# Editing a minibinder against glutaredoxin

The target is glutaredoxin.

Target sequence: MSDFDQVPGEEPQVDERPRVTVYVKPSGKGLPVCQGCKATLRKLDEAGIPHNKIIVHDDHLELIDELKREATALGVACEMPFVHVYYPATTDETTWFGYQPDKINKLKEDHS

Starting binder sequence: MEMIRRFTRGLYLRYRANGMSNRDAVDMAIYETSKAMAAAGFPPSPELERLFEEFDRYYKALQ

Predicted structure:
């Protein structure tokens, strides 16, 4: 009898690691380099922190408006990248704008 | 461009003196310089990007 016939709704493995999403400016040939985006992605990769990347194109007006509202709520300029971290175990969230290596260092502690 | 190199180096040295790792200090110096240049009305340019790439190579190779 194969175990694949059992499809319980609750997997015993639960990824308690934070879910990281990084919103970045478009990159590539002929485009200005977003130094904060580059530094943030580089540090996340080196720390071994899995993350999703969302490219915010200039014509994504609704997303841009949401990011501006988030920056206003935080009292900062809307300087890319924007980083969103979701903690499944506690349902907590944290967000920031720009390159903040201290926050990534703390995230690494939470990810291990 | 000499003034920009000196500014970036000054930030890097300050971050290192404050205990920041070499990798983070280089990245932070470049990021803060880029931000300061944009605020002063000098957005990214190929020349500025080449300066940052040269800075990155030089200071990462030292440490």
């Amino acid at each position: 009898m194969s175990d694949f016939d059992q499809v319980p709704g609750e997997e015993p493995q639960v990824d308690e690691r934070p879910r990281v999403t990084v919103y970045v400016k478009p990159s590539g040939k002929g485009l200005p380099v977003c130094q904060g985006c580059k530094a943030t992605l580089r540090k996340l990769d080196e720390a071994g922190i899995p993350h999703n990347k969302i490219i915010v194109h200039d014509d994504h007006l609704e997303l841009i408006d949401e990011l501006k509202r988030e920056a206003t709520a935080l009292g900062v300029a809307c300087e890319m990248p924007f980083v969103h971290v979701y903690y499944p175990a506690t349902t907590d969230e944290t967000t920031w704008f720009g390159y903040q290596p201290d926050k990534i260092n703390k995230l690494k502690e939470d990810h291990s | 461009m000499e003034m920009i190199r000196r500014f970036t180096r000054g930030l890097y040295l300050r971050y290192r003196a404050n205990g920041m790792s070499n990798r983070d200090a280089v990245d932070m110096a470049i990021y803060e310089t880029s931000k300061a240049m944009a605020a002063a009305g000098f957005p990214p340019s190929p020349e500025l990007e080449r300066l940052f790439e040269e800075f990155d190579r030089y200071y990462k190779a030292l440490q």

Every structure and every effect on binding described here comes from computation, not from experiment.

## Mutant 1

Problem: Does the binder hold the target more tightly with valine in place of Ile30?

Solution: No, predicted binding is essentially unchanged. Ile30, in the binder's second helix, rests against the target's Gln35, and valine does the same with one carbon fewer. That carbon seems to matter little, and the starting design remains the best so far.

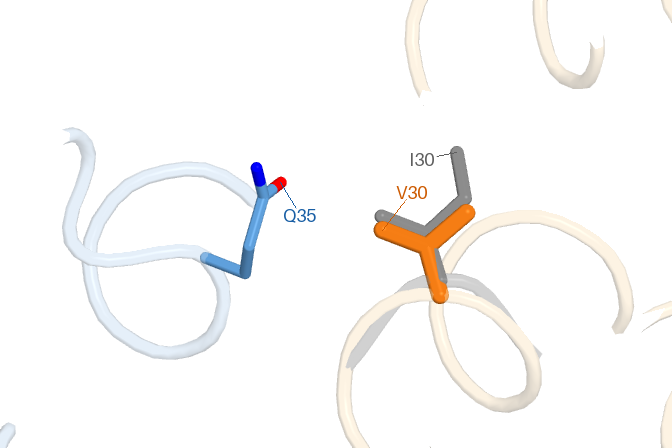
Valine in place of Ile30 near the target's Gln35, with the old side chain gray, the new one orange and the target residue blue. These views use one predicted model apiece and draw its polar contacts as dashes; a bond that most other predictions lack is treated as absent in the text.

## Mutant 2

Problem: What does tyrosine in place of the binder's Glu53 do to binding?

Solution: It leaves predicted binding about the same. Neither glutamate nor tyrosine keeps a steady hold on the target from this spot in the third helix, which may explain why trading a charge for a ring has so little effect. Glu53 stays.

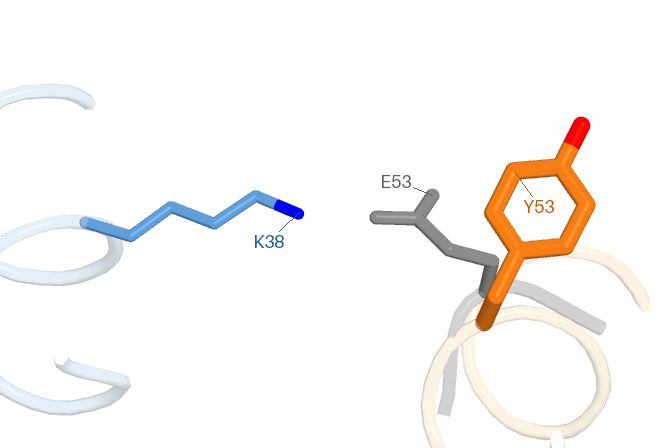
Tyrosine in place of Glu53, shown with the target's Lys38.

## Mutant 3

Problem: Do histidine in place of Arg23 and asparagine in place of Asp24, both in the binder's second helix, impair binding?

Solution: Yes, predicted binding is severely impaired. Arg23 forms a salt bridge with the target's Glu46, while Asp24 forms one with the target's Lys43, touches its Pro101 and hydrogen-bonds to its Tyr99. The mutant cannot be placed reliably on the target. Losing the charge pairs is a plausible cause, though the two edits cannot be separated here. Both are dropped.

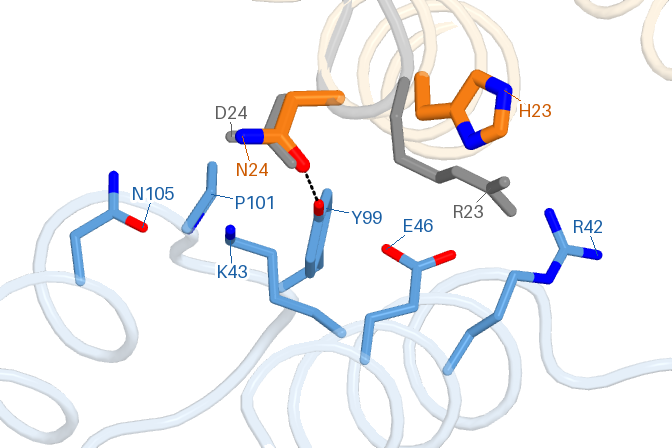
Histidine in place of Arg23 and asparagine in place of Asp24, with target residues including Arg42, Lys43, Glu46 and Tyr99.

## Mutant 4

Problem: Does a binder with glutamine in place of Glu53 bind more tightly than the best design so far?

Solution: No, computed binding hardly moves. Glutamine keeps the shape of glutamate without its charge and, like tyrosine, finds no lasting partner on the target. The edit is not kept.

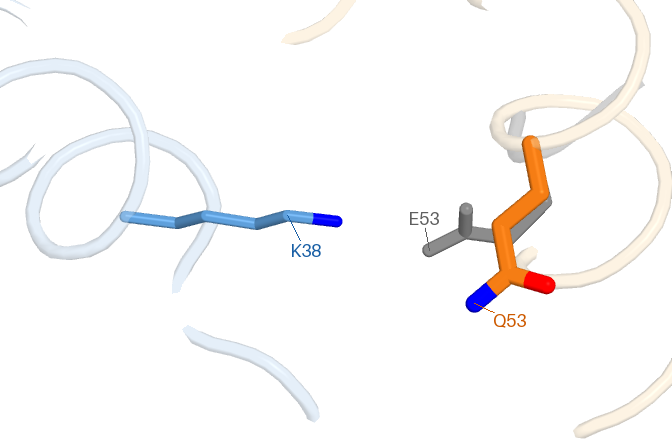
Glutamine in place of Glu53, shown with the target's Lys38.

## Mutant 5

Problem: What happens to binding with serine in place of Asp24 and arginine in place of Lys35, both in the binder's second helix?

Solution: Predicted binding weakens. Originally, Asp24 pairs with the target's Lys43 and Lys35 lies against the target's Glu79, but the mutant has no dependable bound structure. Arginine preserves a charge whereas serine removes one, so the lost salt bridge is a reasonable suspect, though unproven. Neither edit is retained.

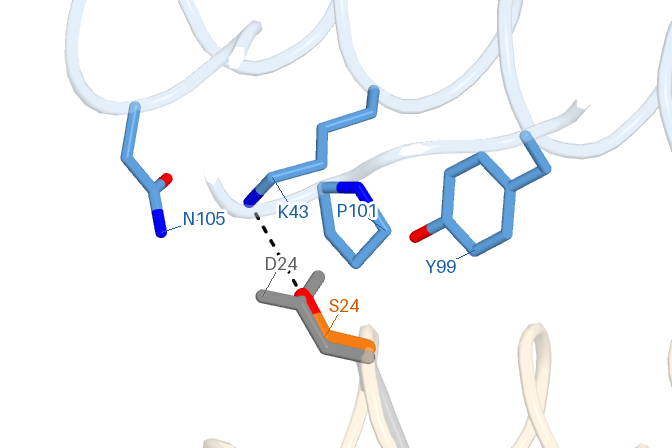
Serine in place of Asp24, with the target's Lys43, Tyr99, Pro101 and Asn105.

## Mutant 6

Problem: Is binding impaired when the binder has tyrosine in place of Arg23 and glutamate in place of Asp56?

Solution: No, predicted binding is left intact. Tyr23 trades the salt bridge with the target's Glu46 for a hydrogen bond and removes a positive charge beside the target's Arg42. In the third helix, Glu56 keeps the aspartate's salt bridge to Arg42 and adds one to the target's Lys38. Gains and losses may cancel, and neither edit is adopted.

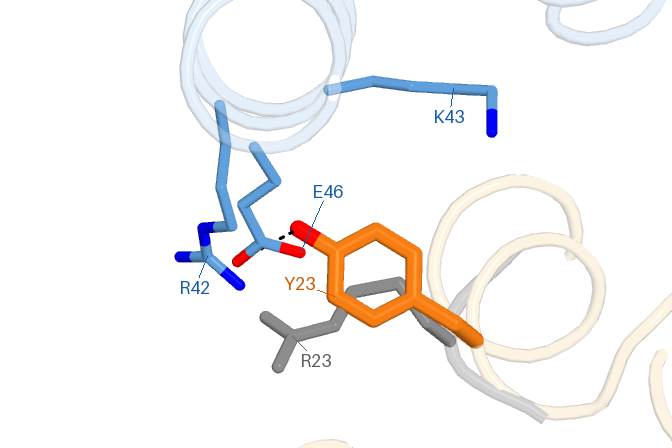
Tyrosine in place of Arg23, with the target's Arg42, Lys43 and Glu46.

## Mutant 7

Problem: Does isoleucine in place of the binder's Asp24 give tighter binding than the best design so far?

Solution: No, predicted binding is far weaker, and the bound arrangement becomes uncertain. Isoleucine can supply neither the salt bridge to the target's Lys43 nor the hydrogen bond to its Tyr99. Because this edit stands alone, it points to position 24 as an anchor, probably through those polar contacts. Asp24 stays.

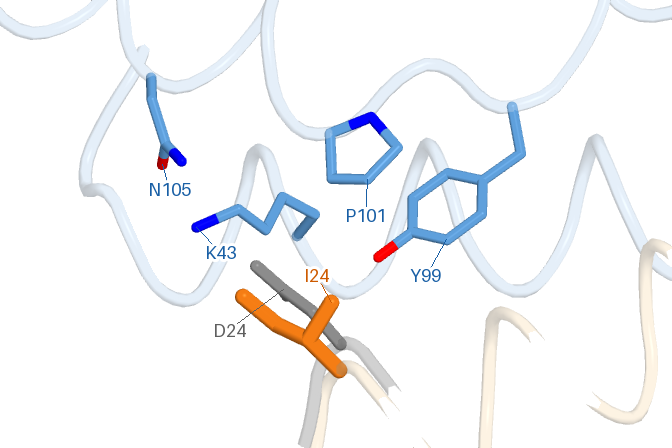
Isoleucine in place of Asp24, with the target's Lys43, Tyr99, Pro101 and Asn105.

## Mutant 8

Problem: How do methionine in place of Ile30 and tryptophan in place of Phe52 affect the binder?

Solution: They impair predicted binding. Ile30 and Phe52 meet the target's Gln35 from the binder's second and third helices. A longer chain and a larger ring might crowd that spot, but the mutant's placement is too uncertain to tell. Both edits are discarded.

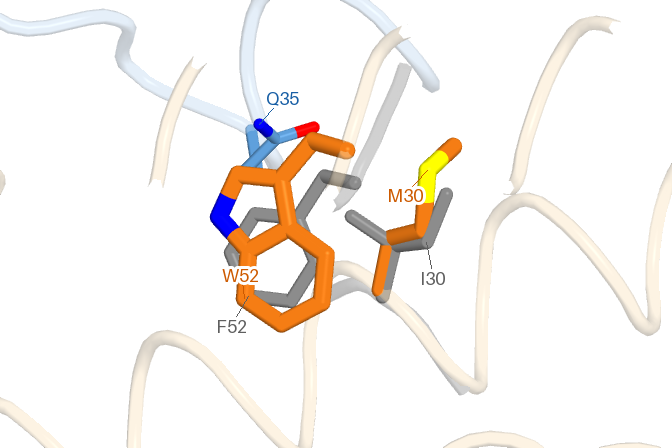
Methionine in place of Ile30 and tryptophan in place of Phe52, with the target's Gln35.

## Mutant 9

Problem: Do leucine in place of Tyr15 and aspartate in place of Ser34 weaken the binder's hold?

Solution: No, they improve predicted binding. Position 15, in the first helix, has no steady target contact before or after. Asp34, in the second, lies against the target's Gln35 as serine does, and the binder's Glu49 gains a salt bridge with the target's Lys38. That bridge may help, but neither edit can claim the gain alone. Both are carried forward in the best design so far.

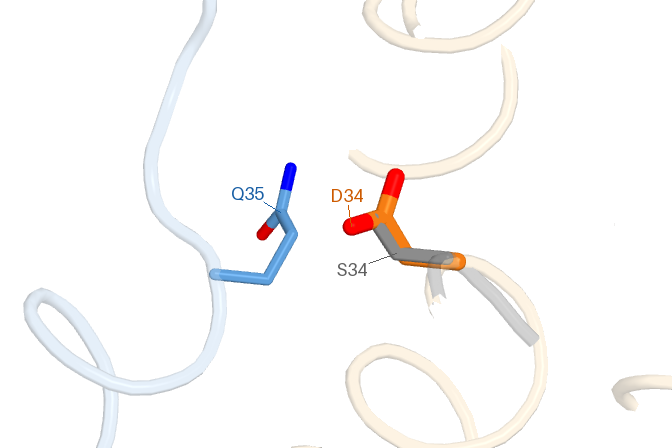
Aspartate in place of Ser34, with the target's Gln35.

## Mutant 10

Problem: Does a binder with tryptophan in place of Tyr31 and glutamine in place of Phe52 bind more tightly than the best design so far?

Solution: No, modelled binding is weaker. In the second helix, Trp31 keeps tyrosine's contacts with the target's Gly36, Gly98 and Tyr99 and adds Gln35. Gln52 leaves the target's Gln35 to hydrogen-bond with its Lys38 and touch its Arg42. The new contacts apparently do not replace the fit of the original rings, and both edits are dropped.

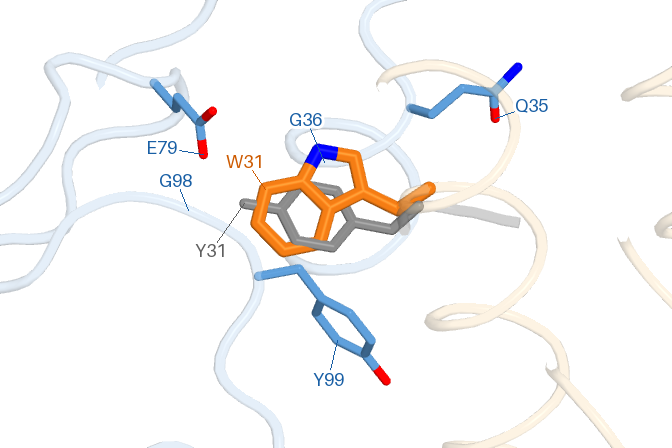
Tryptophan in place of Tyr31, with the target's Gln35, Gly36, Glu79, Gly98 and Tyr99.

## Mutant 11

Problem: What does tyrosine in place of Glu49, in the binder's third helix, do to binding?

Solution: Predicted binding stays about level. Glu49 touches the target's Val33, hydrogen-bonds to its Gln35 and pairs with its Lys38. Tyrosine still touches Val33 but exchanges those polar links for a hydrogen bond to the Val33 backbone, while the binder's Pro44 loses contact with the target's Pro32. The trade looks even, and Glu49 stays.

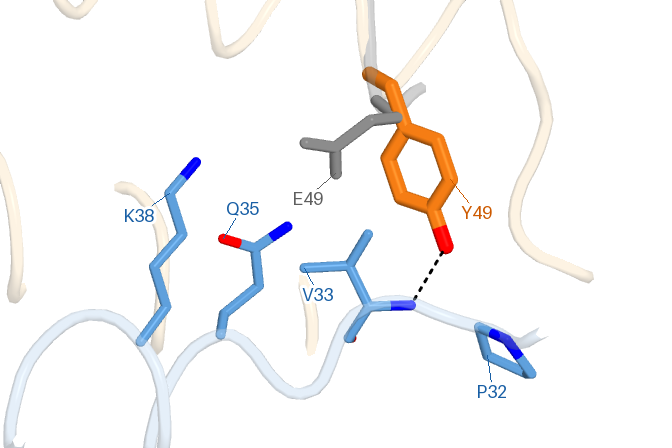
Tyrosine in place of Glu49, with the target's Pro32, Val33, Gln35 and Lys38.

## Mutant 12

Problem: Is binding impaired by glutamate in place of Asp24 and lysine in place of Met28, both in the binder's second helix?

Solution: Yes, predicted binding falls sharply, and no trustworthy complex emerges. Asp24 pairs with the target's Lys43, and Met28 covers the target's Tyr99 and Pro101. Glutamate may carry its charge too far out, or lysine may bring a charge onto a nonpolar patch, or both. Neither edit is kept.

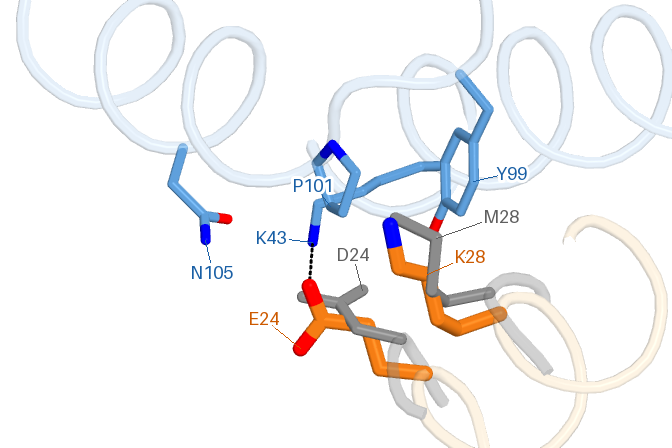
Glutamate in place of Asp24 and lysine in place of Met28, with the target's Lys43, Tyr99, Pro101 and Asn105.

## Mutant 13

Problem: Does the binder bind more tightly with glutamate in place of Asp27 and leucine in place of Glu49?

Solution: No, predicted binding is weaker. In the second helix, Glu27 keeps aspartate's contacts with the target's Ala39 and Tyr99 and the salt bridge to its Arg42, against which it now also presses. The binder's Arg23 stops leaning on Arg42, and the binder's Lys60 brings a like charge near it. Leu49 touches the target's Val33 but loses the polar links to its Gln35 and Lys38. Either site could be responsible, and both edits are dropped.

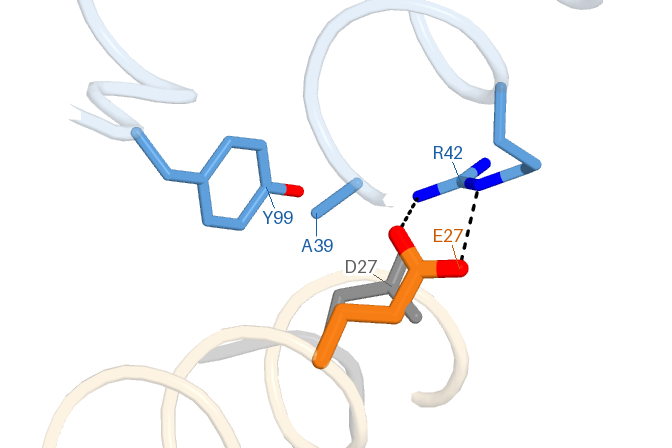
Glutamate in place of Asp27, with the target's Ala39, Arg42 and Tyr99.

## Mutant 14

Problem: What does serine in place of the binder's Arg23 do to binding?

Solution: It enhances predicted binding. Arg23 pairs with the target's Glu46 but also lies against the target's positive Arg42, whereas serine only grazes Glu46. Relief from repulsion or crowding may outweigh the lost salt bridge, even though the binder's Lys60 now sits near Arg42. Histidine and tyrosine bring no such gain, but both are bulkier and each comes with a second edit. Ser23 joins the best design so far.

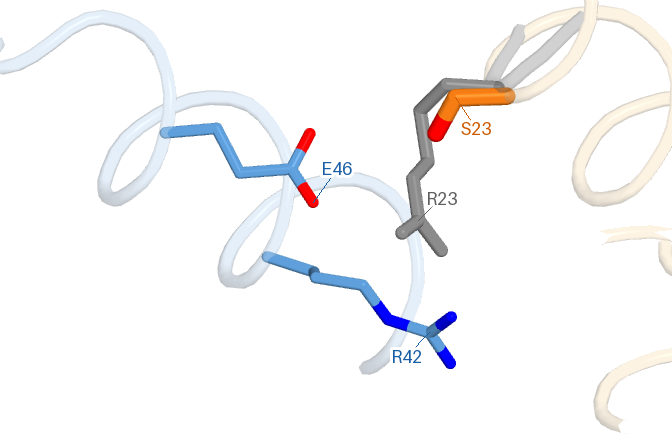
Serine in place of Arg23, with the target's Arg42 and Glu46.

## Mutant 15

Problem: Does arginine in place of Lys60, in the binder's third helix, impair binding?

Solution: No, it improves computed binding. Both side chains put a positive charge near the target's Arg42, but arginine also settles against it. The flat ends of two arginines can stack despite their charge, especially beside an acid such as the binder's Asp56, which may be what helps here. Arg60 is carried forward.

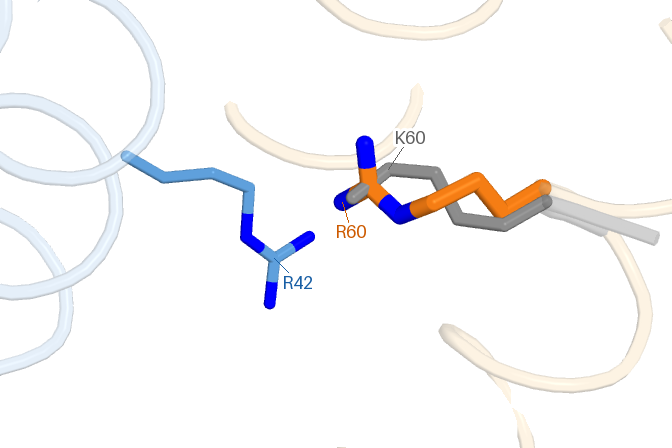
Arginine in place of Lys60, with the target's Arg42.

## Mutant 16

Problem: Does a binder with phenylalanine in place of Tyr31 and arginine in place of Pro44 bind more tightly than the best design so far?

Solution: No, predicted binding is much weaker. In the best design so far, Tyr31 hydrogen-bonds to the backbone of the target's Tyr99. Phenylalanine, lacking the hydroxyl, loses that bond and touches the target's Glu79 instead of its Gly98. In the binder's loop, Arg44 exchanges proline's contact with the target's Pro32 for one with Val33 and a hydrogen bond to Gln35, which the binder's Asp34 no longer touches. The missing hydroxyl and this rearrangement could each contribute, and neither edit is kept.

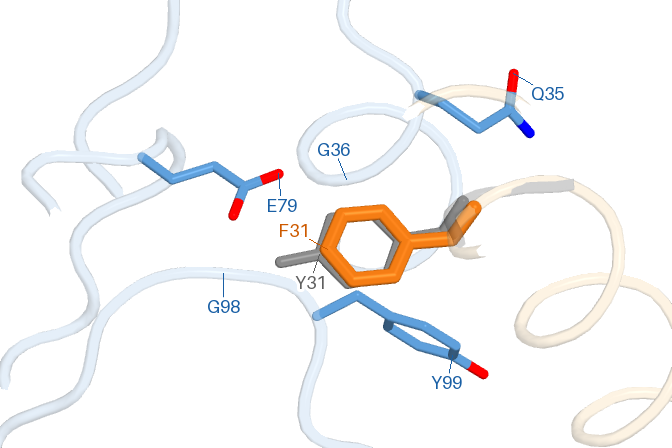
Phenylalanine in place of Tyr31, with the target's Gln35, Gly36, Glu79, Gly98 and Tyr99.

## Mutant 17

Problem: How do aspartate in place of Pro43 and tyrosine in place of Glu49 affect the binder?

Solution: They leave predicted binding essentially unchanged. Loop position 43 has no steady target contact with either side chain. Glu49 by now touches only the target's Val33, and tyrosine adds a hydrogen bond to that residue's backbone and a contact with the neighbouring Pro32. The binder's Pro44 loses its own contact with Pro32, perhaps offsetting the additions. The pair is not adopted.

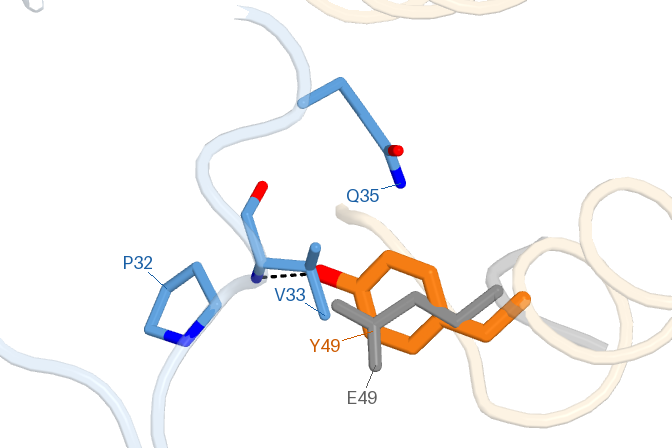
Tyrosine in place of Glu49, with the target's Pro32, Val33 and Gln35.

## Mutant 18

Problem: Is binding impaired when the binder has glutamate in place of Arg6 and tyrosine in place of Glu49?

Solution: No, predicted binding improves. Tyr49 again lies on the target's Pro32 and Val33 and bonds to the Val33 backbone, and the binder's Pro44 again leaves Pro32. Position 6, in the first helix, makes no lasting target contact before or after, so the contacts do not explain the difference from the previous mutant. A longer-range charge effect is possible, but Glu6 is not tested alone. Both edits enter the best design so far.

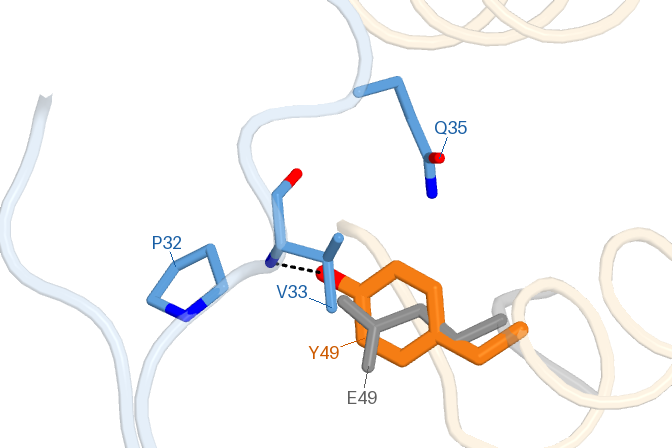
Tyrosine in place of Glu49, shown beside the target's Pro32, Val33 and Gln35.

## Mutant 19

Problem: Does asparagine in place of the binder's Asp34 give tighter binding than the best design so far?

Solution: No, modelled binding is weaker. Both side chains rest on the target's Gln35, though with asparagine the binder's Tyr31 loses contact with the target's Gly98. Since the two are nearly the same size, aspartate's charge or hydrogen-bonding pattern probably matters. Asp34 stays.

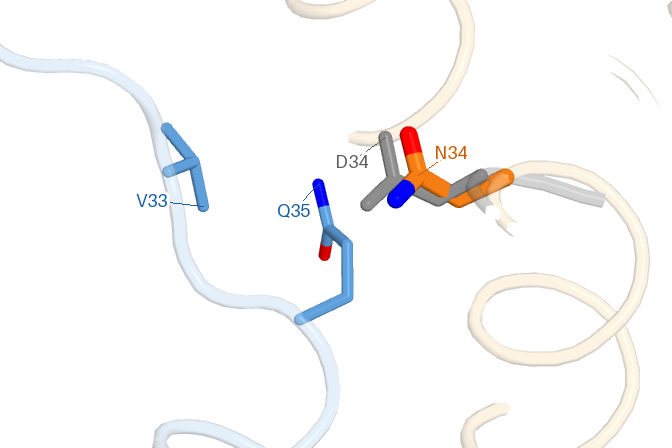
Asparagine in place of Asp34, with the target's Val33 and Gln35.

## What the target wants from a binder

The best design overall is mutant 18, predicted to bind far better than the start. It carries glutamate in place of Arg6, leucine in place of Tyr15, serine in place of Arg23, aspartate in place of Ser34, tyrosine in place of Glu49 and arginine in place of Lys60.

Final binder sequence: MEMIREFTRGLYLRLRANGMSNSDAVDMAIYETDKAMAAAGFPPSPELYRLFEEFDRYYRALQ

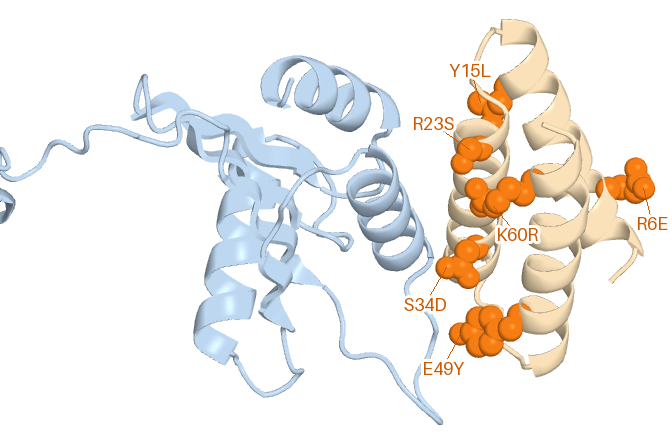
The final complex, with the target pale blue, the binder pale orange and the side chains that differ from the start as orange spheres.

The predictions favor acidic binder residues facing the target's positive helix: Asp24 for its Lys43, and Asp27 and Asp56 for its Arg42. Asp24 has the clearest support, since every mutant that replaces it fares worse. Beside these charges, they favor a nonpolar Met28 over the target's Tyr99 and Pro101, and Tyr31, with its ring against the target's Gly36 and Gly98 and a hydrogen bond to the Tyr99 backbone. The binder's Lys35 supplies a positive partner for the target's Glu79.

Around the target's Gln35, the favored binder has isoleucine or valine at 30, aspartate at 34 and phenylalanine at 52. Near the target's Arg42, it has a small serine at 23 and arginine at 60. Its Tyr49 covers the target's Pro32 and Val33, though a predicted gain appears only together with Glu6. Binder position 53 tolerates both replacements tried.

The predictions argue against isoleucine at binder position 24, arginine at 23 and asparagine at 34. More tentatively, because the evidence comes from paired edits, they also discourage a charge at 28, longer acids at 24 and 27, extra bulk at 30 and 52, arginine at 44 and other aromatic rings in place of Tyr31.